The target is a phage portal protein from Burkholderia: MSAAACILYSDVPERLLVSAIRHRDGVTEADLIAFDECPFSGEITETEHGTQIAFPWPRNRTMRHAIGDWLTHHGINFAVVM

The starting antibody Fv, numbered sequentially along each chain (H: for heavy, L: for light, no prefix for the target), is: VH: EVQLEQSGAELMKPGASVKISCKATGYVSTFSYIEWIKQRPGHSLEWIGEIVLESGTTYYNEKVKGKVTFTADASSNTAYMQLSSLTSEDSAVYYCARRVEGTYYWGQGTTLTVSS VL: DIELTQSPATLSVTPGDSVSLSCRASQSVDIRLHWYQQKSHESPRLLIKYLNKLESGIPSRFSGSGSGTDFTLSINSVETEDFGVYFCQQVDQLPPTFGGGTKLDIK

Here is the predicted structure of the unmutated complex.
Amino acid sequence: MSAAACILYSDVPERLLVSAIRHRDGVTEADLIAFDECPFSGEITETEHGTQIAFPWPRNRTMRHAIGDWLTHHGINFAVVM
Amino acid sequence: EVQLEQSGAELMKPGASVKISCKATGYVSTFSYIEWIKQRPGHSLEWIGEIVLESGTTYYNEKVKGKVTFTADASSNTAYMQLSSLTSEDSAVYYCARRVEGTYYWGQGTTLTVSS
Amino acid sequence: DIELTQSPATLSVTPGDSVSLSCRASQSVDIRLHWYQQKSHESPRLLIKYLNKLESGIPSRFSGSGSGTDFTLSINSVETEDFGVYFCQQVDQLPPTFGGGTKLDIK
Repeated sequence: MSAAACILYSDVPERLLVSAIRHRDGVTEADLIAFDECPFSGEITETEHGTQIAFPWPRNRTMRHAIGDWLTHHGINFAVVM
Repeated sequence: EVQLEQSGAELMKPGASVKISCKATGYVSTFSYIEWIKQRPGHSLEWIGEIVLESGTTYYNEKVKGKVTFTADASSNTAYMQLSSLTSEDSAVYYCARRVEGTYYWGQGTTLTVSS
Repeated sequence: DIELTQSPATLSVTPGDSVSLSCRASQSVDIRLHWYQQKSHESPRLLIKYLNKLESGIPSRFSGSGSGTDFTLSINSVETEDFGVYFCQQVDQLPPTFGGGTKLDIK
């Protein structure tokens, strides 16, 4: 059972986008983005409603709080999708 | 202020393994990306890979696949890089660096000499 | 991987000269190009981040310019402490890559 914390790309502050490093996974072909001090890379996807980024939403409580706190600290609204 | 302290110089025989440490001291953010970089004399700097101290998540340059293993001890804020099956090509200065706002702040380097 | 090509490999100058060092990327890296100085037996020192942003504590005689694939580090009125090797680095995509360096020598 995999959950994700999903955000809109447009909700990411520009300062975070400038310093982020990007990668296309050679195996899955997923487009990834790594933000400064974020515990996980996000997967970038295009939807009919715009570009979204999905982060892991792990079962481990400490790591879940770490990603949730990072998003909240930067004022980024997110939805958990199961 | 964060500082990176690397373990001391190593003199190794071909075929051996070595483990280089990189300790972050001072205040660190919630999650610290530690980069590893190789510099051979007369060659360009080469990115080896990175590890997130707190999660243990790693990413390796394809060029070093099978040569390098990263580990971390989050309780001591220490990252480790292990090099296996050493050859003279592995003789270099190895840096760790903390990635902050997309830029690198470097440790002092660890010189590895592999003598046949 | 994004290849960075630096030129010239060596540049010999007299203190007081103004110089420009080139870094060319094999594809656009937008503004995500940094410049470092490295002196013998020292770790690299960040000079310019993100194309043209001077790092705190770096003299204003250093400046960065360019666009997407063509980048320039300029040193206005070189001083004796400026001799060393200069590297560019792209941080747009993994793996981050470095140029081969330009050695700035005293003439």

All structures and effects on binding here are computed rather than measured, and may be mistaken.

What happens with serine in place of H:Gly102, tyrosine in place of L:Ile31 and leucine in place of L:Tyr50?

Result: Predicted binding is weaker. The edits lie in CDR-H3, CDR-L1 and CDR-L2. Neither the start nor this variant can be placed reliably on the target, so contacts offer no explanation.

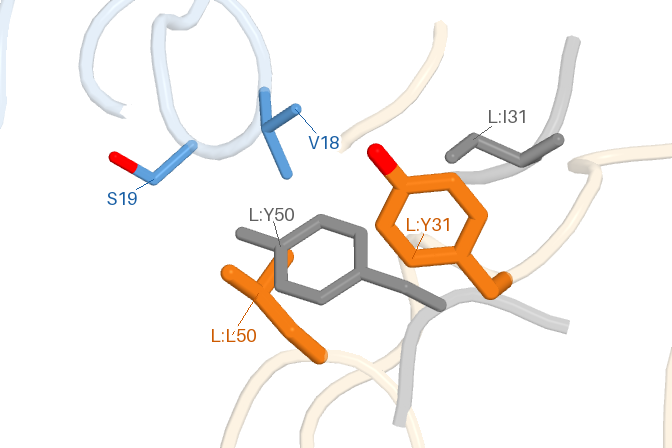
Leucine in place of L:Tyr50 and tyrosine in place of L:Ile31, with old side chains gray, new ones orange and the target's Val18 and Ser19 blue. Here and below, any dashes link polar atoms that lie close in one sampled model; only those that persist from model to model count as bonds in the text.

How does the start fare with histidine in place of H:Tyr59, valine in place of L:Tyr50 and glutamate in place of L:Asp92?

Result: The modelled interface deteriorates. CDR-H2 and CDR-L2 each lose a tyrosine and an acid in CDR-L3 lengthens, but the docking is too uncertain to say which matters.

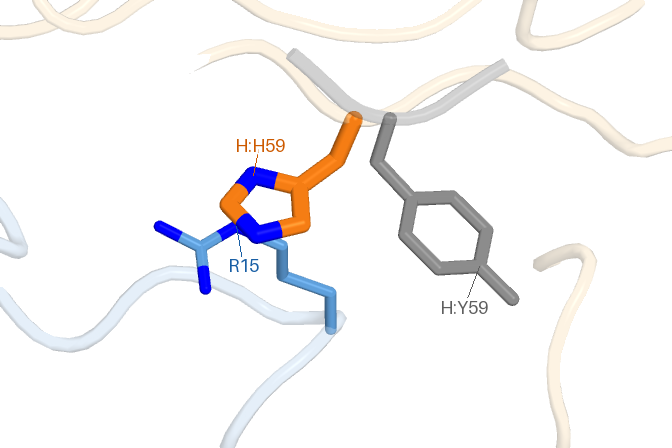
Histidine in place of H:Tyr59, with target Arg15, the old binder laid onto the new pose.

What about aspartate in place of H:Glu101 and lysine in place of L:Arg32?

Result: The pair is expected to hurt. Both edits, in CDR-H3 and CDR-L1, preserve charge, so side-chain length or shape may matter, though there are no dependable contacts to check.

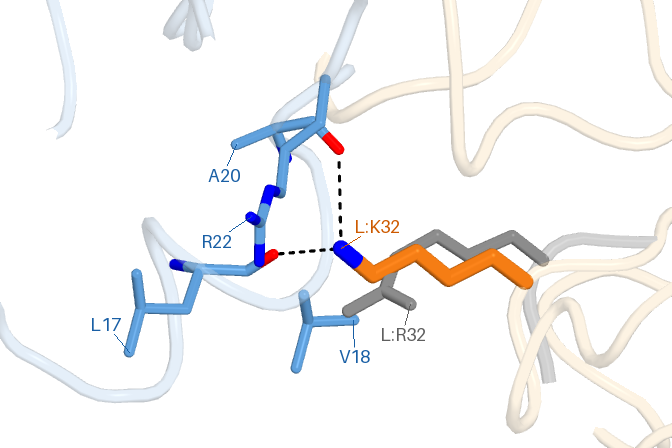
Lysine in place of L:Arg32, with target Leu17, Val18, Ala20 and Arg22.

And if lysine in place of L:Arg32 comes with glycine in place of H:Thr30, in CDR-H1?

Result: Predicted binding is again weaker, with the binder's position still unresolved. Suspicion falls on the shared lysine edit, although neither variant isolates it.

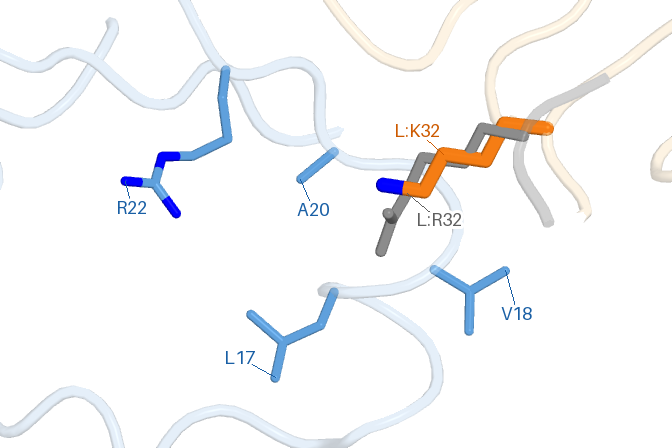
Target Leu17, Val18, Ala20 and Arg22, drawn with lysine in place of L:Arg32.

What follows from phenylalanine in place of L:Tyr50 and serine in place of L:Asp92?

Result: This variant is predicted to destabilize the complex. It removes a hydroxyl and a negative charge, with no trustworthy structure to show their roles. The start remains the running best.

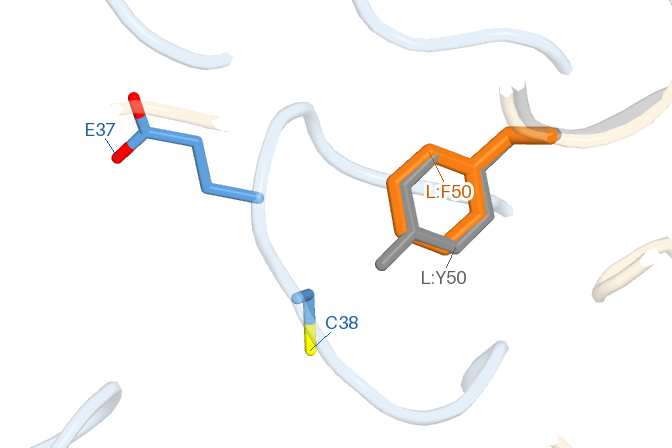
Phenylalanine in place of L:Tyr50, with target Glu37 and Cys38, the old binder laid onto the new pose.

What is the effect of asparagine in place of H:Ser55 and lysine in place of L:Leu94?

Result: The modelled interface improves greatly, and the binder now takes a well-defined position. In CDR-L3, L:Lys94 rests against Ile21 and His23 of a target strand and makes a backbone-to-backbone hydrogen bond with Arg22. Lysine's long hydrocarbon stem may suit this packing while leaving its charge free to meet water. In CDR-H2, H:Asn55 only grazes Pro39 and Met63.

The lysine is more involved, but the edits come together and the old residues' contacts are unknown, so neither earns sole credit. Both are carried forward in the new running best.

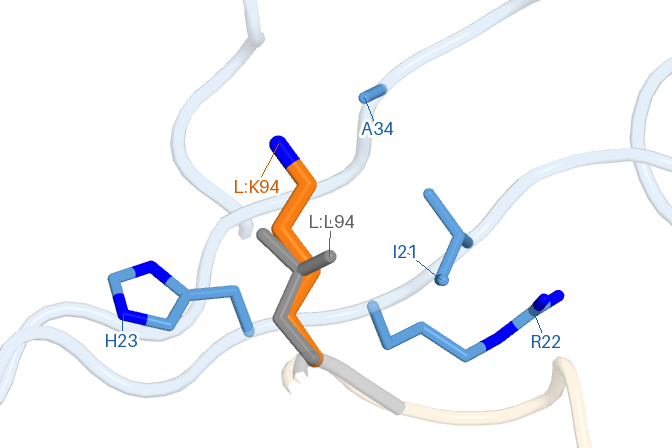
Lysine in place of L:Leu94, with target Ile21, Arg22, His23 and Ala34.

How does this design respond to lysine in place of L:Arg32 and tyrosine in place of L:Asp92?

Result: Predicted binding is weaker. L:Arg32 hydrogen-bonds to the backbone of Leu17 and Val18 in a target helix and lies against Val18, despite the like charge of nearby Arg22. Lysine bonds to the backbone of Leu17 and Ala20 instead and loses the Val18 packing, suggesting that arginine's broad, flat end fits better. L:Tyr92 keeps the aspartate's backbone bond to Arg22. Elsewhere, H:Arg99 loses its hydrogen bond to the Ser19 backbone.

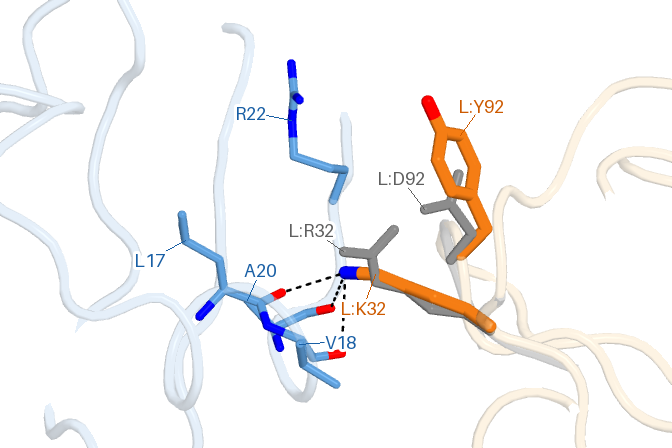
Lysine in place of L:Arg32 and tyrosine in place of L:Asp92, with target Leu17, Val18, Ala20 and Arg22.

What comes of glycine in place of H:Phe31 and serine in place of H:Arg99?

Result: The edits are expected to hurt badly, and the variant has no reliable placement. In the running best, H:Phe31 of CDR-H1 nestles against Glu37, Pro39, Met63 and Ala66, where a target loop meets a helix. H:Arg99 of CDR-H3 forms a salt bridge with Asp36 and bonds to the Ser19 backbone. Glycine cannot supply the ring's surface, and serine lacks arginine's reach and charge. Either loss could be responsible.

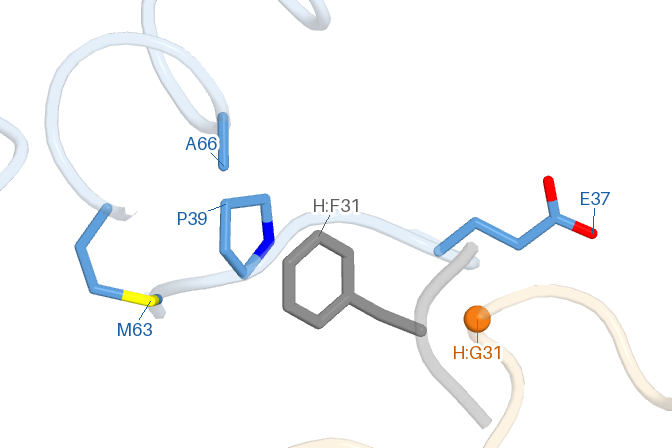
Glycine in place of H:Phe31, overlaid on the earlier pose, with target Glu37, Pro39, Met63 and Ala66.

What happens with lysine in place of H:Gly102 and tyrosine in place of L:Arg32?

Result: The modelled interface deteriorates sharply, and the docking becomes uncertain. H:Gly102 hydrogen-bonds to Asp36 through its backbone, a close approach that may leave little room for lysine, however complementary its charge. Tyrosine probably cannot reproduce the bonds from L:Arg32 to the Leu17 and Val18 backbone.

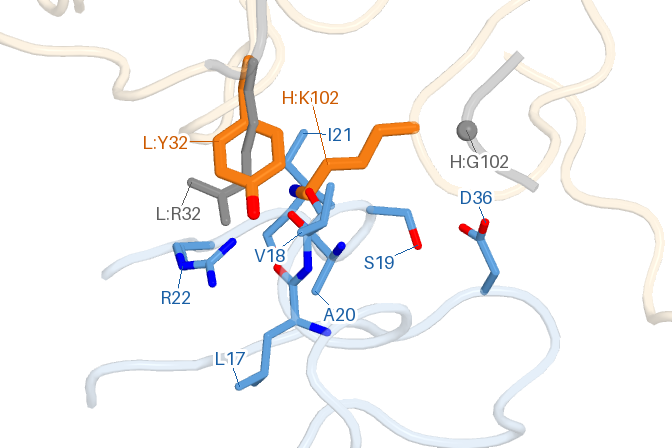
Tyrosine in place of L:Arg32 and lysine in place of H:Gly102, overlaid on the earlier pose, with target Leu17 through Arg22 and Asp36.

How do threonine in place of H:Tyr59 and asparagine in place of L:Tyr50 fare?

Result: Predicted binding is far weaker, with no settled position for the binder. In the running best, H:Tyr59 lies against His23 and hydrogen-bonds to it, while L:Tyr50 covers Val18 and Ser19. The replacements can form hydrogen bonds too, but presumably lack the reach and packing surface of the rings.

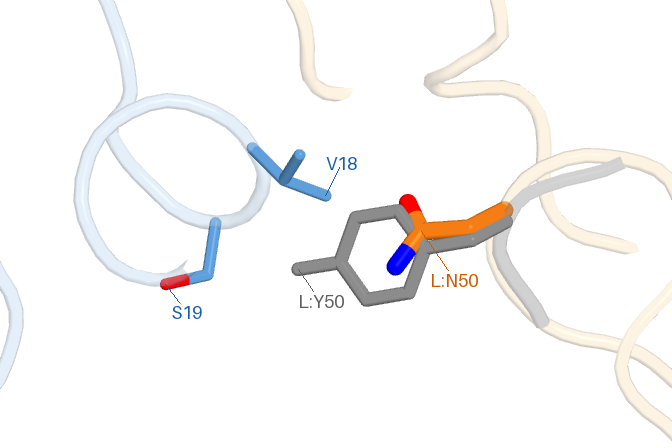
Asparagine in place of L:Tyr50, overlaid on the earlier pose, with target Val18 and Ser19.

What about glycine in place of H:Ser29 and isoleucine in place of L:Arg32?

Result: The pair is predicted to destabilize the complex severely, leaving its geometry in doubt. H:Ser29 in CDR-H1 sits against Glu37, and glycine removes that side chain. Isoleucine might seem a good partner for Val18, but its side chain cannot donate arginine's hydrogen bonds to the helix backbone.

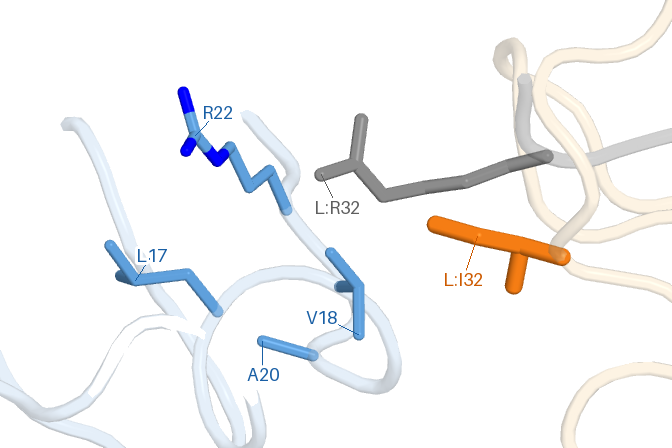
Isoleucine in place of L:Arg32, with target Leu17, Val18, Ala20 and Arg22.

What follows from asparagine in place of H:Tyr59, leucine in place of L:Arg32 and glutamate in place of L:Asp92?

Result: Predicted binding is much weaker, and the new contacts cannot be read reliably. The variant gives up both the ring against His23 and the arginine bonded to Leu17 and Val18. These seem likelier causes than the glutamate, which could in principle keep the backbone bond from L:Asp92 to Arg22.

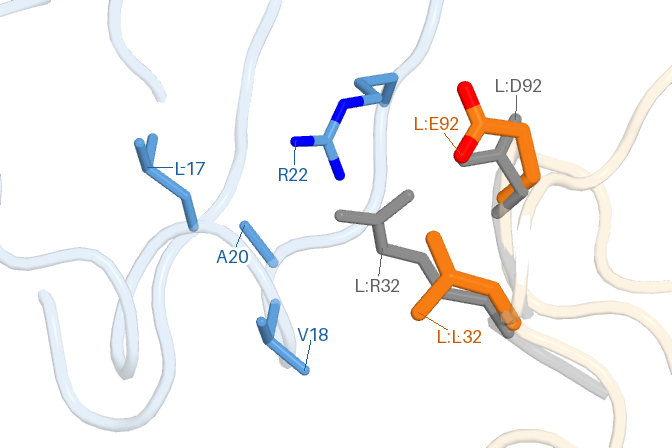
Leucine in place of L:Arg32 and glutamate in place of L:Asp92, overlaid on the earlier pose, with target Leu17, Val18, Ala20 and Arg22.

What is the effect of isoleucine in place of both H:Thr57 and L:Gln93?

Result: The modelled interface improves. H:Thr57 in CDR-H2 has no consistent contact, whereas isoleucine reaches Phe40 in the target loop, a natural partner for a nonpolar side chain. L:Ile93 leans on Arg22 as the glutamine does. In addition, H:Asn55 gains a hydrogen bond to the Pro39 backbone and L:Asp92 a salt bridge with Arg22, so some of the benefit may come from better-seated neighbours. Both edits join the running best.

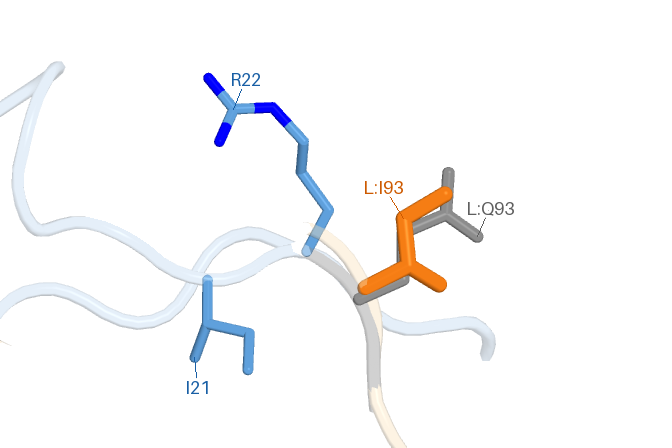
Isoleucine in place of L:Gln93, with target Ile21 and Arg22.

How does this design respond to lysine in place of H:Val100 and leucine in place of L:Asp92?

Result: The edits are expected to hurt greatly. H:Val100 in CDR-H3 only brushes Asp36, while lysine lies against Glu37, and H:Ser29 loses its own contact with Glu37. L:Leu92 retains the backbone bond to Arg22 but gives up the salt bridge with nothing in return. That uncompensated loss is a plausible cause, though the rearrangement around Glu37 may contribute.

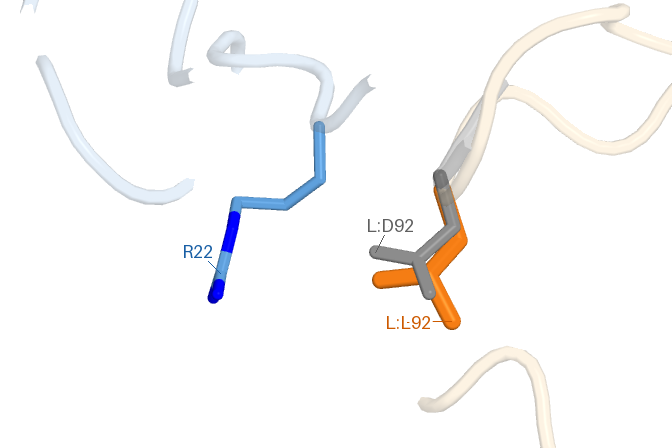
Leucine in place of L:Asp92, with target Arg22.

What comes of isoleucine in place of H:Val52, lysine in place of H:Val100 and leucine in place of L:Pro96?

Result: This variant is predicted to stabilize the complex. H:Ile52 in CDR-H2 just reaches Cys38 and Pro39, where valine makes no lasting contact. H:Lys100 skims Glu37 as well as Asp36, and L:Leu96 in CDR-L3 takes over proline's packing against Ile21. Elsewhere, H:Arg98 gains a salt bridge with Glu37 and H:Arg99 settles against Ile21, although H:Glu101 now sits near the like-charged Asp36.

Larger nonpolar side chains and more positive charge by an acidic loop could each help, but their shares cannot be separated. H:Lys100 is evidently tolerated here, which points toward L:Leu92 as the previous variant's problem. All three edits enter the running best.

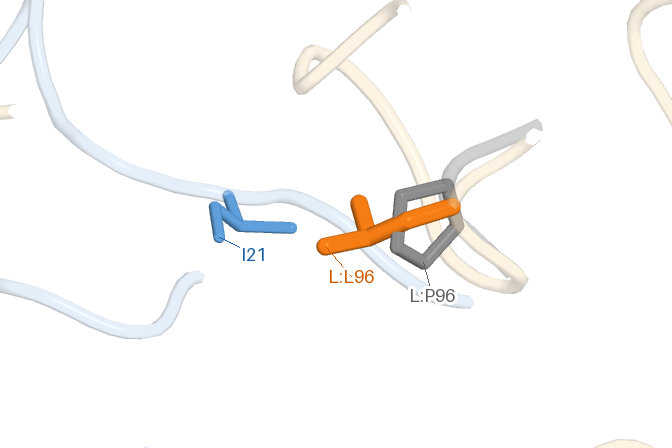
Leucine in place of L:Pro96, with target Ile21.

What happens with tyrosine in place of L:Asp92 and phenylalanine in place of L:Leu96?

Result: The modelled interface deteriorates severely, and the binder loses its clear placement. Tyrosine cannot form the aspartate's salt bridge with Arg22, and phenylalanine may be too bulky for the space leucine occupies beside Ile21.

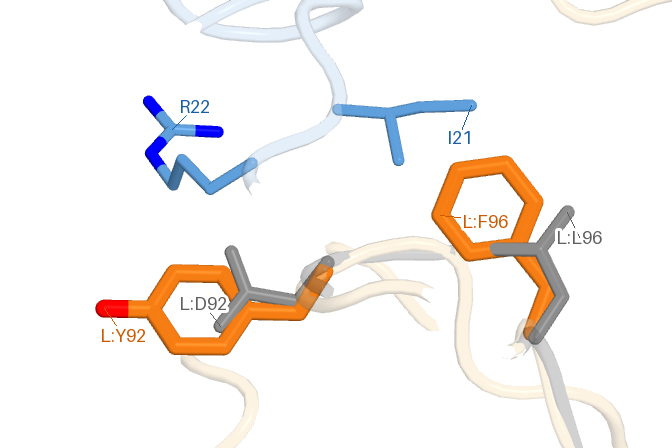
Tyrosine in place of L:Asp92 and phenylalanine in place of L:Leu96, overlaid on the earlier pose, with target Ile21 and Arg22.

And if tyrosine in place of L:Asp92 comes with leucine in place of L:Val91?

Result: Predicted binding is essentially unchanged, and the running best stays. L:Leu91, like valine, makes only glancing contact with Ala20 and Ile21. L:Tyr92 keeps the backbone bond to Arg22 and trades the salt bridge for packing against that residue. The like-charge approaches of H:Glu101 to Asp36 and L:Arg32 to Arg22 also disappear, so gains may offset the loss. This makes L:Phe96 the likelier culprit in the previous variant.

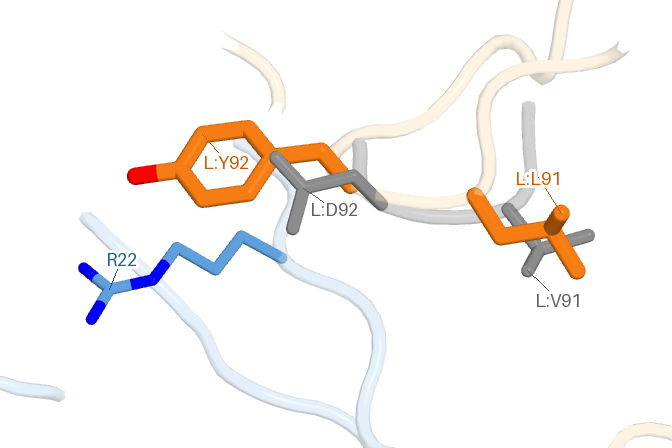
Tyrosine in place of L:Asp92 and leucine in place of L:Val91, with target Arg22.

The best design overall carries H:Ile52, H:Asn55, H:Ile57, H:Lys100, L:Ile93, L:Lys94 and L:Leu96. Its interface is confidently modelled, and its predicted binding is far stronger than that of the start: VH: EVQLEQSGAELMKPGASVKISCKATGYVSTFSYIEWIKQRPGHSLEWIGEIILENGITYYNEKVKGKVTFTADASSNTAYMQLSSLTSEDSAVYYCARRKEGTYYWGQGTTLTVSS VL: DIELTQSPATLSVTPGDSVSLSCRASQSVDIRLHWYQQKSHESPRLLIKYLNKLESGIPSRFSGSGSGTDFTLSINSVETEDFGVYFCQQVDIKPLTFGGGTKLDIK

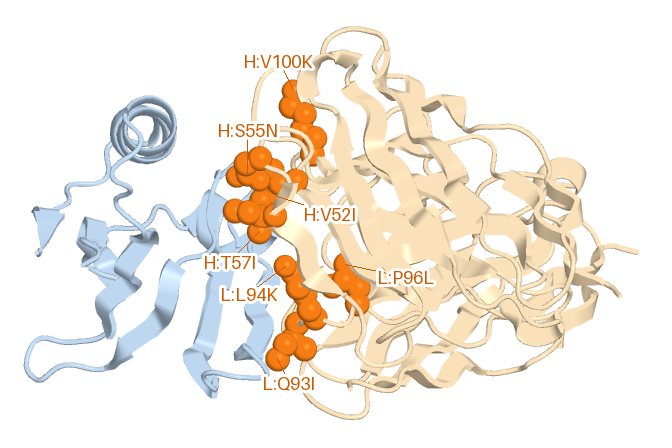
The whole final complex, with the target pale blue, the binder pale orange and side chains that differ from the start as orange spheres.

The predictions favor a binder that engages the target's strand, helix and acidic loop together. Along the strand from Ile21 to His23, L:Asp92 and L:Lys94 pair with the Arg22 backbone, while L:Ile93, L:Lys94 and L:Leu96 supply aliphatic packing and H:Tyr59 lays a ring against His23. The side chain at L:92 seems to need some hold on Arg22, through aspartate's charge or, in one setting, tyrosine's ring. At the helix, the favored partners are L:Arg32, donating hydrogen bonds to the Leu17 and Val18 backbone, and L:Tyr50, covering Val18 and Ser19.

At the loop, the predictions favor positive charge from H:Arg98 and H:Arg99 opposite Glu37 and Asp36, hydrogen bonds from H:Tyr33 and H:Asn55 to the Cys38 and Pro39 backbone, and nonpolar surface from H:Phe31 and H:Ile57 against Pro39 and Phe40.

They disfavor every tested variant that replaces L:Arg32, L:Tyr50 or H:Tyr59, as well as those that shrink H:Phe31 and H:Arg99, enlarge H:Gly102, or carry L:Leu92 or L:Phe96. Because every variant combines edits, these preferences for single positions remain inferences.